Designing a minibinder against an NTP pyrophosphohydrolase-like domain

The chemical problem at this site is how to cover a patch of aromatic and aliphatic side chains while satisfying the acids and amides around it. Burying nonpolar surface is generally favourable, but a polar group stripped of water needs a new partner. The target is an NTP pyrophosphohydrolase-like domain, and the binder is a helical minibinder of 74 residues.

Target sequence: MNLIELQNKIHQQNISKGWWDNPRSFSTFTNLGVSEISEAVEADRKGLMDDKLEHYKGVPVESADGGIRTMDVLSSLGNETFDPSQRVVDIINAKGKDLDFLMALSTWCMSKAWEEMELLGNKGVAMQHLRDALFVLFEIMYMFNHNPIDLMLEKHSFNAVRPDHKRENREKEGGKKY

Starting binder: QRERLRAAVSRLSPRQRSVAIRYIFGLFASGDDDLDDLSDEDAAKIAAIVPLVQRPDGSVDFEAYRDFRELIYE

Computed backbone of the complex, before any changes:
């Protein structure tokens, strides 16, 4: 499965679950992406395994969640490529394998996408920053010896059957609104 | 297969290694890499890596890609 196929699979499932029934701001998407990266930071600080995929460390699973959210919003924007910018590749090559740096870099990419979209109106540039964020999240998953496509597929398949993601449960009082 | 990948990576300058990462990552997206934007030398060296990480069906062999990334950082 290539990344375009994965992106489309993720987005179609989220549509079927009703997540796209009402418009959400781009700020909401970047907040949710950053929240997943923050969960990765917490997992690293505490040495956590994932609550749901209990055989995996939390850092790569939260990075996969960040990737899933990034692909979902990229699909909504009509994304057709995943090439990272040469600049982000060069930054990672110069720094090497440094988890704290990579988590900060992915957050920075999310924030740059937010700036370009919300403050500057540059959709194409914002999308490139999201692609760069995904590339960085892939690097994190590689550090933990995961195939990022397989890990994202596994987490996405788990999300397909979660009670808190089902349309009927979200429409109940106390359900997730976004 | 790793020894062939090592030989191909060893022919890359530091600049060419960074460019190769960008283009080989692109195979995950489409299975189609467009090397026309590169010099003939860069394109030829990167094209030699493609069959070492990409399967005949166009999918990326993750273990070969992981080996490629490890060899880049050596």
């Amino acid at each position: 499965m290539n990344l375009i196929e994965l992106q489309n699979k993720i987005h179609q499932q989220n549509i079927s679950k009703g997540w796209w029934d009402n418009p959400r701001s781009f700020s909401t998407f970047t907040n949710l992406g950053v929240s997943e990266i923050s969960e990765a930071v917490e997992a690293d600080r505490k040495g956590l395994m994932d609550d749901k995929l209990e055989h995996y460390k939390g850092v790569p699973v939260e990075s996969a969640d960040g990737g899933i959210r990034t692909m979902d919003v990229l699909s909504s924007l009509g994304n057709e490529t995943f090439d990272p910018s040469q600049r982000v590749v060069d930054i990672i090559n110069a720094k090497g394998k440094d988890l704290d740096f990579l988590m900060a870099l992915s957050t920075w990419c999310m924030s740059k996408a937010w700036e370009e979209m919300e403050l500057l109106g540059n959709k194409g540039v914002a999308m490139q920053h999201l692609r760069d964020a995904l590339f960085v999240l892939f690097e994190i998953m590689y550090m933990f010896n995961h195939n990022p496509i397989d890990l994202m597929l596994e987490k996405h398949s788990f999300n397909a059957v979660r009670p808190d993601h089902k349309r009927e449960n979200r429409e109940k009082e106390g359900g997730k609104k976004y | 297969q790793r020894e062939r990948l090592r030989a191909a990576v060893s022919r890359l300058s530091p600049r060419q290694r960074s460019v190769a990462i960008r283009y080989i990552f692109g195979l995950f997206a489409s299975g189609d890499d467009d090397l026309d934007d590169l010099s003939d030398e860069d394109a030829a060296k990167i094209a030699a890596i493609v069959p070492l990480v990409q399967r005949p069906d166009g999918s990326v062999d993750f273990e070969a890609y992981r080996d490629f990334r490890e060899l880049i950082y050596e």

All structures here are computed, and every effect on binding is a prediction from the modelled interface, not a measurement.

The binder initially meets the target through its second and fourth helices. On helix 2, Ser18 hydrogen-bonds to the target's Gln86 and Asp90, while Ile21, Phe25, Phe28 and Ala29 lie against nonpolar residues. On helix 4, Phe62 and Tyr65 touch the target's Tyr142, and Arg69 pairs with its Glu139. Each step makes substitutions in the current lead, the best binder so far, and is judged against it.

1. Q: Does Arg22→Gln/Ala29→Glu favour or disfavour binding?

A: It is predicted to disfavour binding, so the starting design remains the lead. On helix 2, Arg22 rests against the target's Gln86 and Ala29 against its Phe82. The variant has no reliably placed complex, so its contacts are unknown. A carboxylate beside a phenyl ring could be costly, as could shortening the arginine, and the two effects cannot be separated.

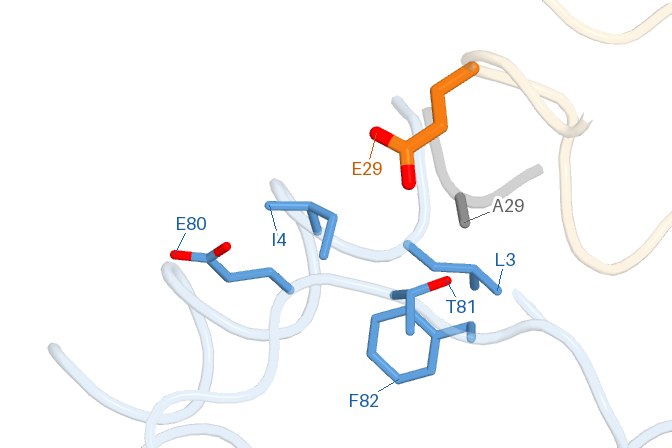
Ala29→Glu, laid onto the earlier design's pose near target Leu3, Thr81 and Phe82, with the old side chain gray, the new one orange and target residues blue. These views use one predicted model apiece and draw its polar contacts as dashes; the description keeps to bonds found in a majority of the models.

2. Q: What is the expected effect of Phe25→Tyr on binding?

A: It is expected to have essentially none, and the lead is unchanged. Phe25, on helix 2, sits among the target's Leu3, Pro84, Phe135 and Phe138, and tyrosine meets the same residues. The ring is preserved, and the added hydroxyl appears to be tolerated without contributing anything.

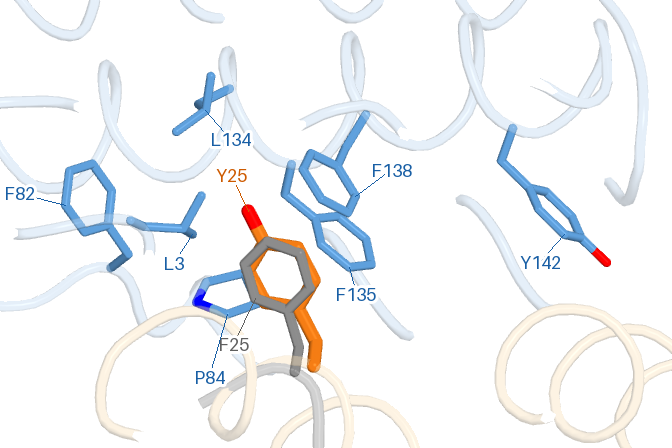
Phe25→Tyr, with target Leu3, Pro84, Phe135 and Phe138.

3. Q: Is Phe25→Met bad news for binding?

A: Yes, the prediction is far worse, and the substitution is dropped. The ring's contacts in that same pocket give way to a complex that cannot be modelled with confidence. Methionine is hydrophobic but slender and flexible. Since tyrosine is accepted, the pocket probably needs the broad, rigid face of an aromatic ring.

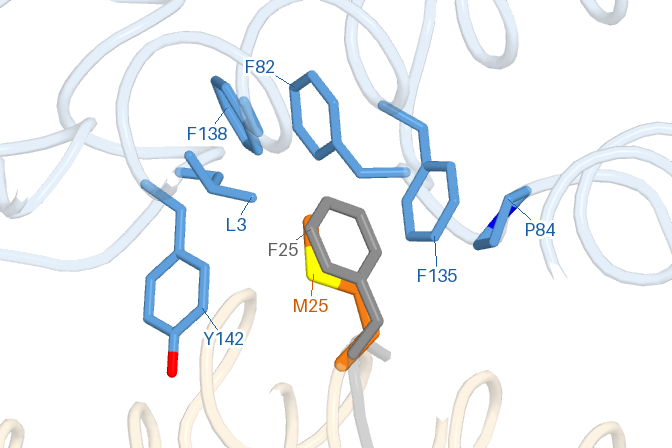
Phe25→Met, with target Leu3, Pro84, Phe135 and Phe138.

4. Q: If we introduce Phe62→Ile/Tyr73→Phe, should we expect the binder to improve?

A: No, expect a steep decline; neither substitution is kept. On helix 4, Phe62 nestles against the target's Tyr142, His146, Asn147 and Pro148, whereas Tyr73 only grazes Ile92, Asn93 and Glu139. No dependable binding arrangement emerges for the variant. Losing the well-seated ring at 62 is a plausible cause, but the missing hydroxyl at 73 may also matter.

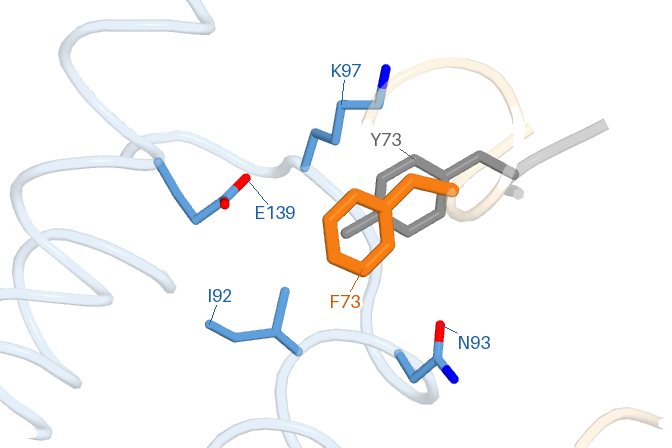
Tyr73→Phe, with target Ile92, Asn93, Lys97 and Glu139.

5. Q: Does Phe25→Val/Arg69→Met favour or disfavour binding?

A: It strongly disfavours predicted binding, and the lead stands. Valine is much smaller than the ring it replaces beside the target's Phe135 and Phe138, and neutral methionine cannot reproduce the salt bridge from Arg69 to the target's Glu139. The binder's placement becomes uncertain. Step 3 suggests that losing the ring could suffice, so this says little about Arg69 alone.

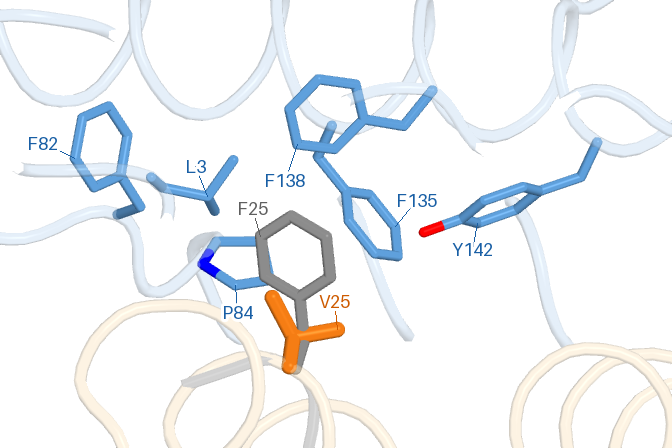
Phe25→Val, with target Leu3, Pro84, Phe135 and Phe138.

6. Q: What is the expected effect of Arg66→Gln?

A: It is expected to enhance binding, and the variant becomes the current lead. Arg66, on helix 4, hardly reaches the target's Asn145. Glutamine hydrogen-bonds to that residue and to the backbone of Tyr142, so a shorter, neutral amide seems to suit this polar edge.

The interface also shifts. The binder's Phe28 gains contact with the target's Phe138, Tyr142 and Asn147. Meanwhile Ser18 loses its backbone hydrogen bond to Gln86, Ile21 leaves Phe135, and Phe25 leaves Leu3. Some of the benefit may come from this reseating.

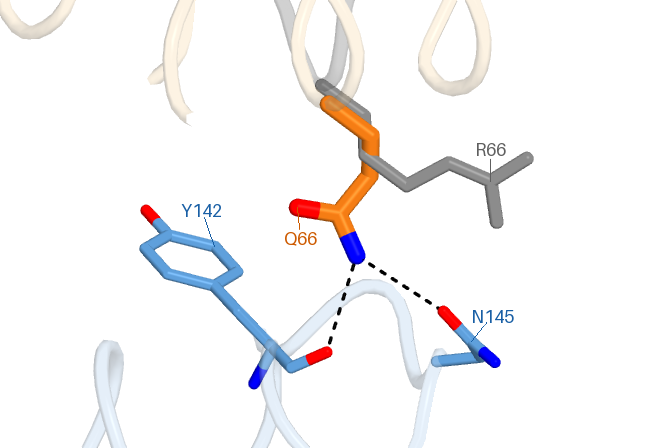
Arg66→Gln, with target Tyr142 and Asn145.

7. Q: Is Phe28→Tyr bad news for binding?

A: Yes, predicted binding worsens, so Phe28 stays. This helix 2 ring lies against the target's Phe138, Tyr142, Asn147, Pro148 and Ile149, of which tyrosine retains only Ile149. Ser18 and Ile21 recover the contacts they lost in step 6, but that does not compensate. Unlike the pocket around position 25, this one apparently cannot accommodate a hydroxyl.

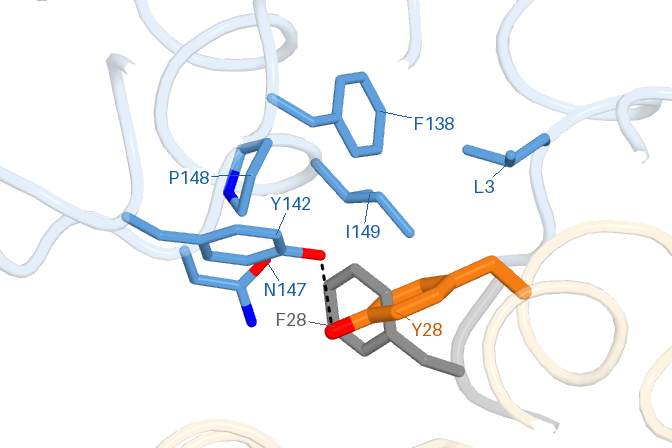
Phe28→Tyr, with target Phe138, Tyr142, Asn147, Pro148 and Ile149.

8. Q: If we introduce Ala29→Val, should we expect improvement?

A: Yes, improvement is expected, and Val29 joins the lead. In the lead going into this step, Ala29 touches the target's Leu3 and shares a backbone-to-backbone hydrogen bond with it. Valine keeps both interactions. Elsewhere, the binder's Ile21, Gln66 and Tyr73 settle against the target's Phe135, Tyr142 and Glu139, respectively. A little more nonpolar bulk may improve the fit, though the local contacts alone do not explain the gain.

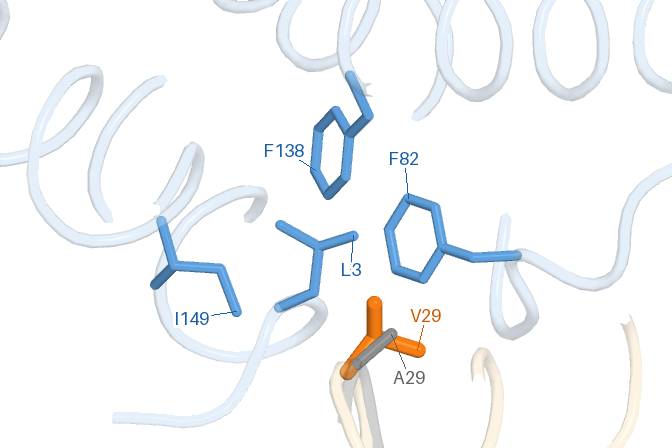
Ala29→Val, with target Leu3, Phe82, Phe138 and Ile149.

9. Q: Does Phe25→Val/Tyr65→Asp favour or disfavour binding?

A: It is predicted to disfavour binding severely, and both substitutions are discarded. Phe25 now contacts the target's Phe82, Pro84, Phe135 and Phe138, while Tyr65, on helix 4, both leans on and hydrogen-bonds to its Tyr142. The variant yields no trustworthy complex. It removes a ring from each helix and puts a charge near an aromatic surface, so the harm cannot be assigned to either change alone.

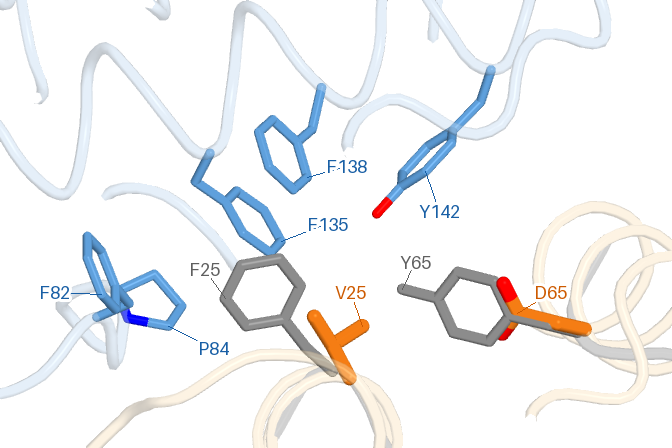
Phe25→Val/Tyr65→Asp, laid onto the earlier design's pose, with target Phe82, Pro84, Phe135, Phe138 and Tyr142.

10. Q: What is the expected effect of Phe28→Leu/Arg69→Ile?

A: It is expected to diminish binding greatly, and the lead holds. Leucine lacks the flat face that Phe28 offers the target's Phe138, Tyr142 and Pro148. Arg69 lies along Tyr142 and pairs with Glu139, although it is also near the target's like-charged Lys97. Isoleucine would remove that repulsion together with the salt bridge. The new complex is too uncertain to inspect, and either substitution could be responsible.

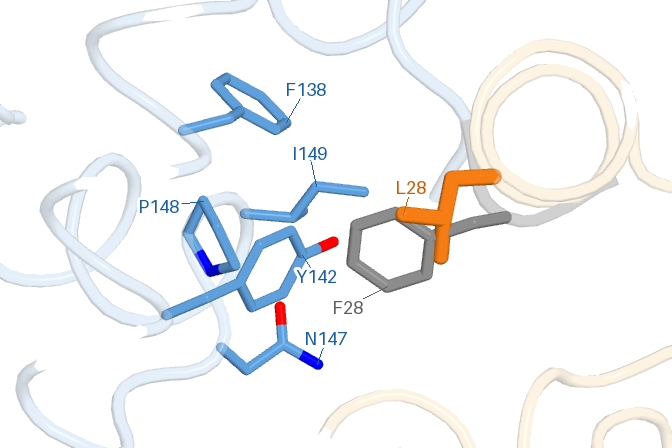
Phe28→Leu, with target Phe138, Tyr142, Asn147, Pro148 and Ile149.

11. Q: Is Gly26→Ile/Ser30→Gln bad news for binding?

A: No, the prediction is good news, and both enter the lead. On helix 2, Gly26 has no consistent partner and Ser30 merely brushes the target's Asn2. Ile26 now covers the target's loop residues Asp83 and Pro84. Gln30 hydrogen-bonds to Thr81 and the backbone of Phe82, and to Asn2 through its own backbone.

The binder's Arg22 also gains a salt bridge to Asp83, Val29 reaches Phe138, and the binder's Asp33 no longer sits close to the like-charged Asp83. Phe25 loses touch with Phe82, and Gln66 stops leaning on Tyr142. Better coverage of the loop and the replacement of a helix-weakening glycine could both help, but the credit belongs to the pair.

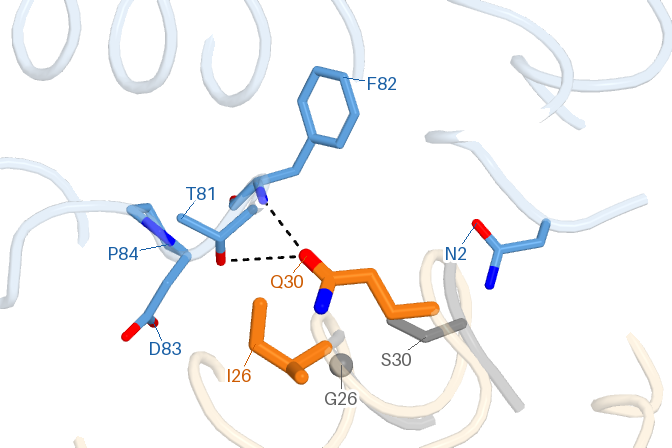
Gly26→Ile/Ser30→Gln, with target Asn2, Thr81, Phe82, Asp83 and Pro84.

12. Q: If we introduce Pro14→Lys/Ile72→Ala, should we expect improvement?

A: Yes, better binding is expected, and this variant takes over as the current lead. Pro14, early in helix 2, makes no lasting contact, whereas lysine donates a hydrogen bond to the backbone of the target's Asn93. Position 72, on helix 4, only skims Asn93 before and after. The binder's Gln30 adds a hydrogen bond to Asp83, and Tyr73 rests against Glu139. Lysine's reach offers a plausible explanation, but its effect is not isolated.

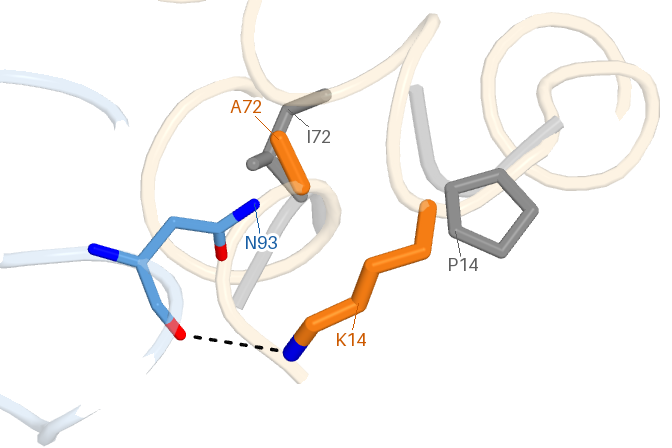
Pro14→Lys/Ile72→Ala, with target Asn93.

13. Q: Does Arg11→Asp/Val19→Ile favour or disfavour binding?

A: It is predicted to do neither, and the lead is retained. Position 11, on helix 1, has no persistent target contact with either charge. Position 19, on helix 2, has only a glancing contact with the target's Gln86 as valine or isoleucine. Both probably lie too far toward the periphery for these changes to matter.

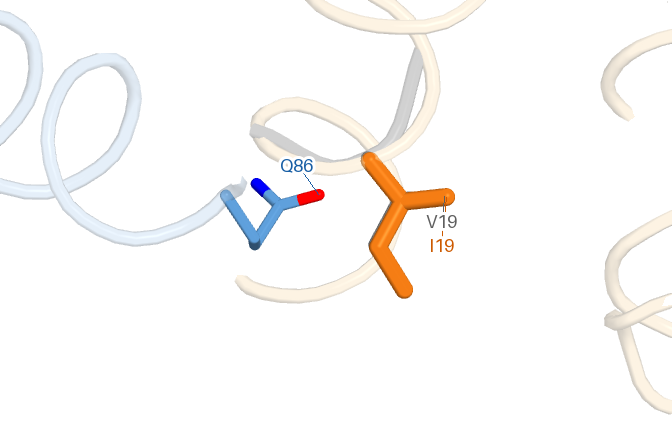
Val19→Ile, with target Gln86.

14. Q: What is the expected effect of Val19→Arg/Arg22→Tyr?

A: It is expected to diminish binding, so neither is adopted. Arg19 remains at the fringe of the target's Gln86. Arg22 hydrogen-bonds to the backbone of Pro84 and stretches along Pro84, Gln86 and Val89. Tyrosine still touches Pro84 and Val89, but trades the backbone bond and the Gln86 contact for a hydrogen bond and contact with Asp83.

The binder's Ile21 gains contact with Asn93, while Gln30 loses its bond to Asp83 and Tyr73 parts from Lys97. A flexible, positive side chain may suit position 22 better than a rigid ring, though a cost from Arg19 is not excluded.

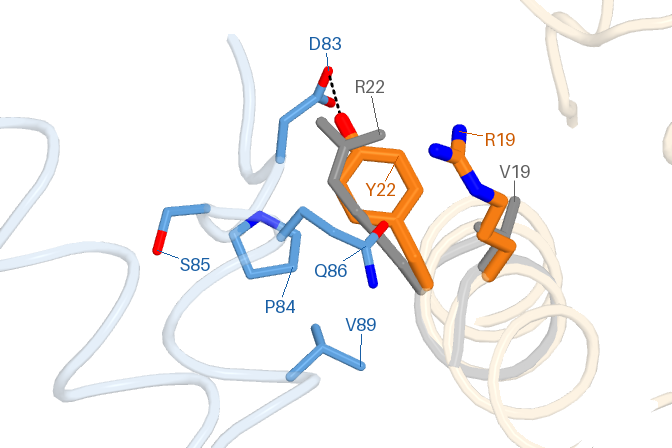
Val19→Arg/Arg22→Tyr, with target Asp83, Pro84, Gln86 and Val89.

15. Q: Is Gln30→Ser/Tyr65→Phe bad news for binding?

A: No, it is predicted to be neither good nor bad, and the lead keeps Gln30 and Tyr65. Serine gives up the hydrogen bonds to the target's Thr81, Asp83 and Phe82 backbone, leaving a faint contact with Asn2. Phe65 still lies against the target's Tyr142 but cannot hydrogen-bond to it. Unless the changes offset each other, these bonds add little, perhaps because water can replace them. This hints that Ile26 matters more than Gln30 in step 11.

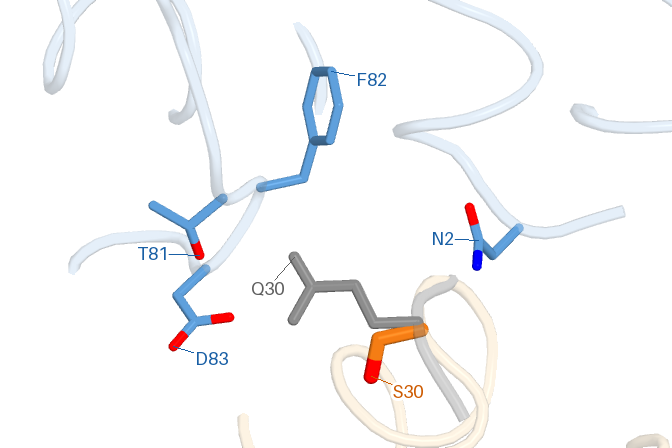
Gln30→Ser, with target Asn2, Thr81, Phe82 and Asp83.

16. Q: If we introduce Val19→Ile alone, should we expect improvement?

A: No, expect no meaningful change; Val19 stays. Either side chain makes only marginal contact with the target's Gln86, so the extra carbon seems to find nothing useful to cover. This also suggests that step 13 conceals no large opposing effects.

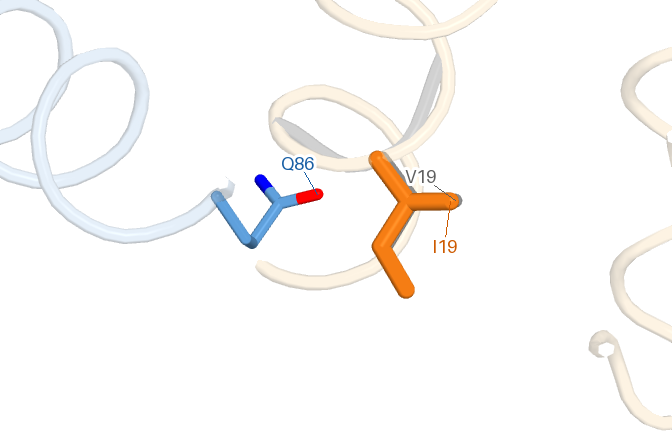
Val19→Ile, with target Gln86.

The best design is the lead from step 12, carrying Pro14→Lys/Gly26→Ile/Ala29→Val/Ser30→Gln/Arg66→Gln/Ile72→Ala. It is predicted to bind far better than the starting design, and its interface is modelled with confidence.

Final binder: QRERLRAAVSRLSKRQRSVAIRYIFILFVQGDDDLDDLSDEDAAKIAAIVPLVQRPDGSVDFEAYQDFRELAYE

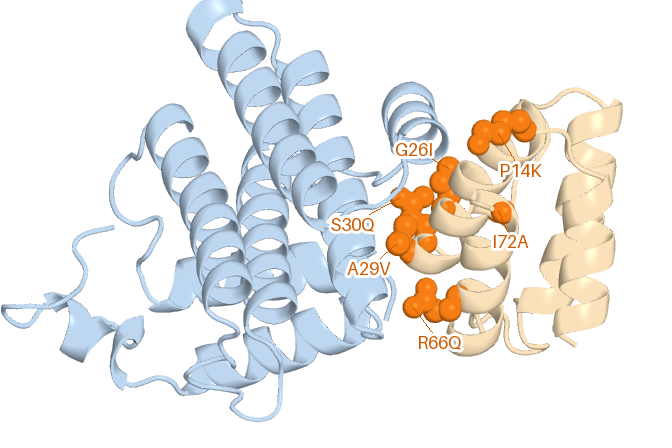
The final complex, with the target pale blue, the binder pale orange and side chains that differ from the start shown as orange spheres.

For this target, the predictions favour an aromatic core on binder helix 2. Position 25 takes phenylalanine or tyrosine against the target's Pro84, Phe135 and Phe138, while position 28 prefers phenylalanine beside Phe138, Tyr142 and Pro148. Valine suits position 29 next to the target's Leu3, and isoleucine at 26, tested only in a pair, covers Pro84. On helix 4, the favoured designs keep rings at 62 and 65 against the target's Tyr142 and have glutamine at 66 to bond with its backbone.

Around this core, the best design links Lys14 to the target's Asn93 backbone, Ser18 to Gln86 and Asp90, Arg22 to the Pro84 backbone, and Arg69 and Tyr73 to Glu139, though none of these is tested alone. The hydrogen bonds from side chains 30 and 65 look dispensable, and positions 11 and 19 offer no evident gain. The predictions argue most directly against a nonaromatic residue at 25 or a hydroxyl on the ring at 28. On the weaker evidence of paired substitutions, they also discourage acids at 29 or 65, aliphatic replacements for Phe28 or Phe62, and the loss of Arg22 or Arg69.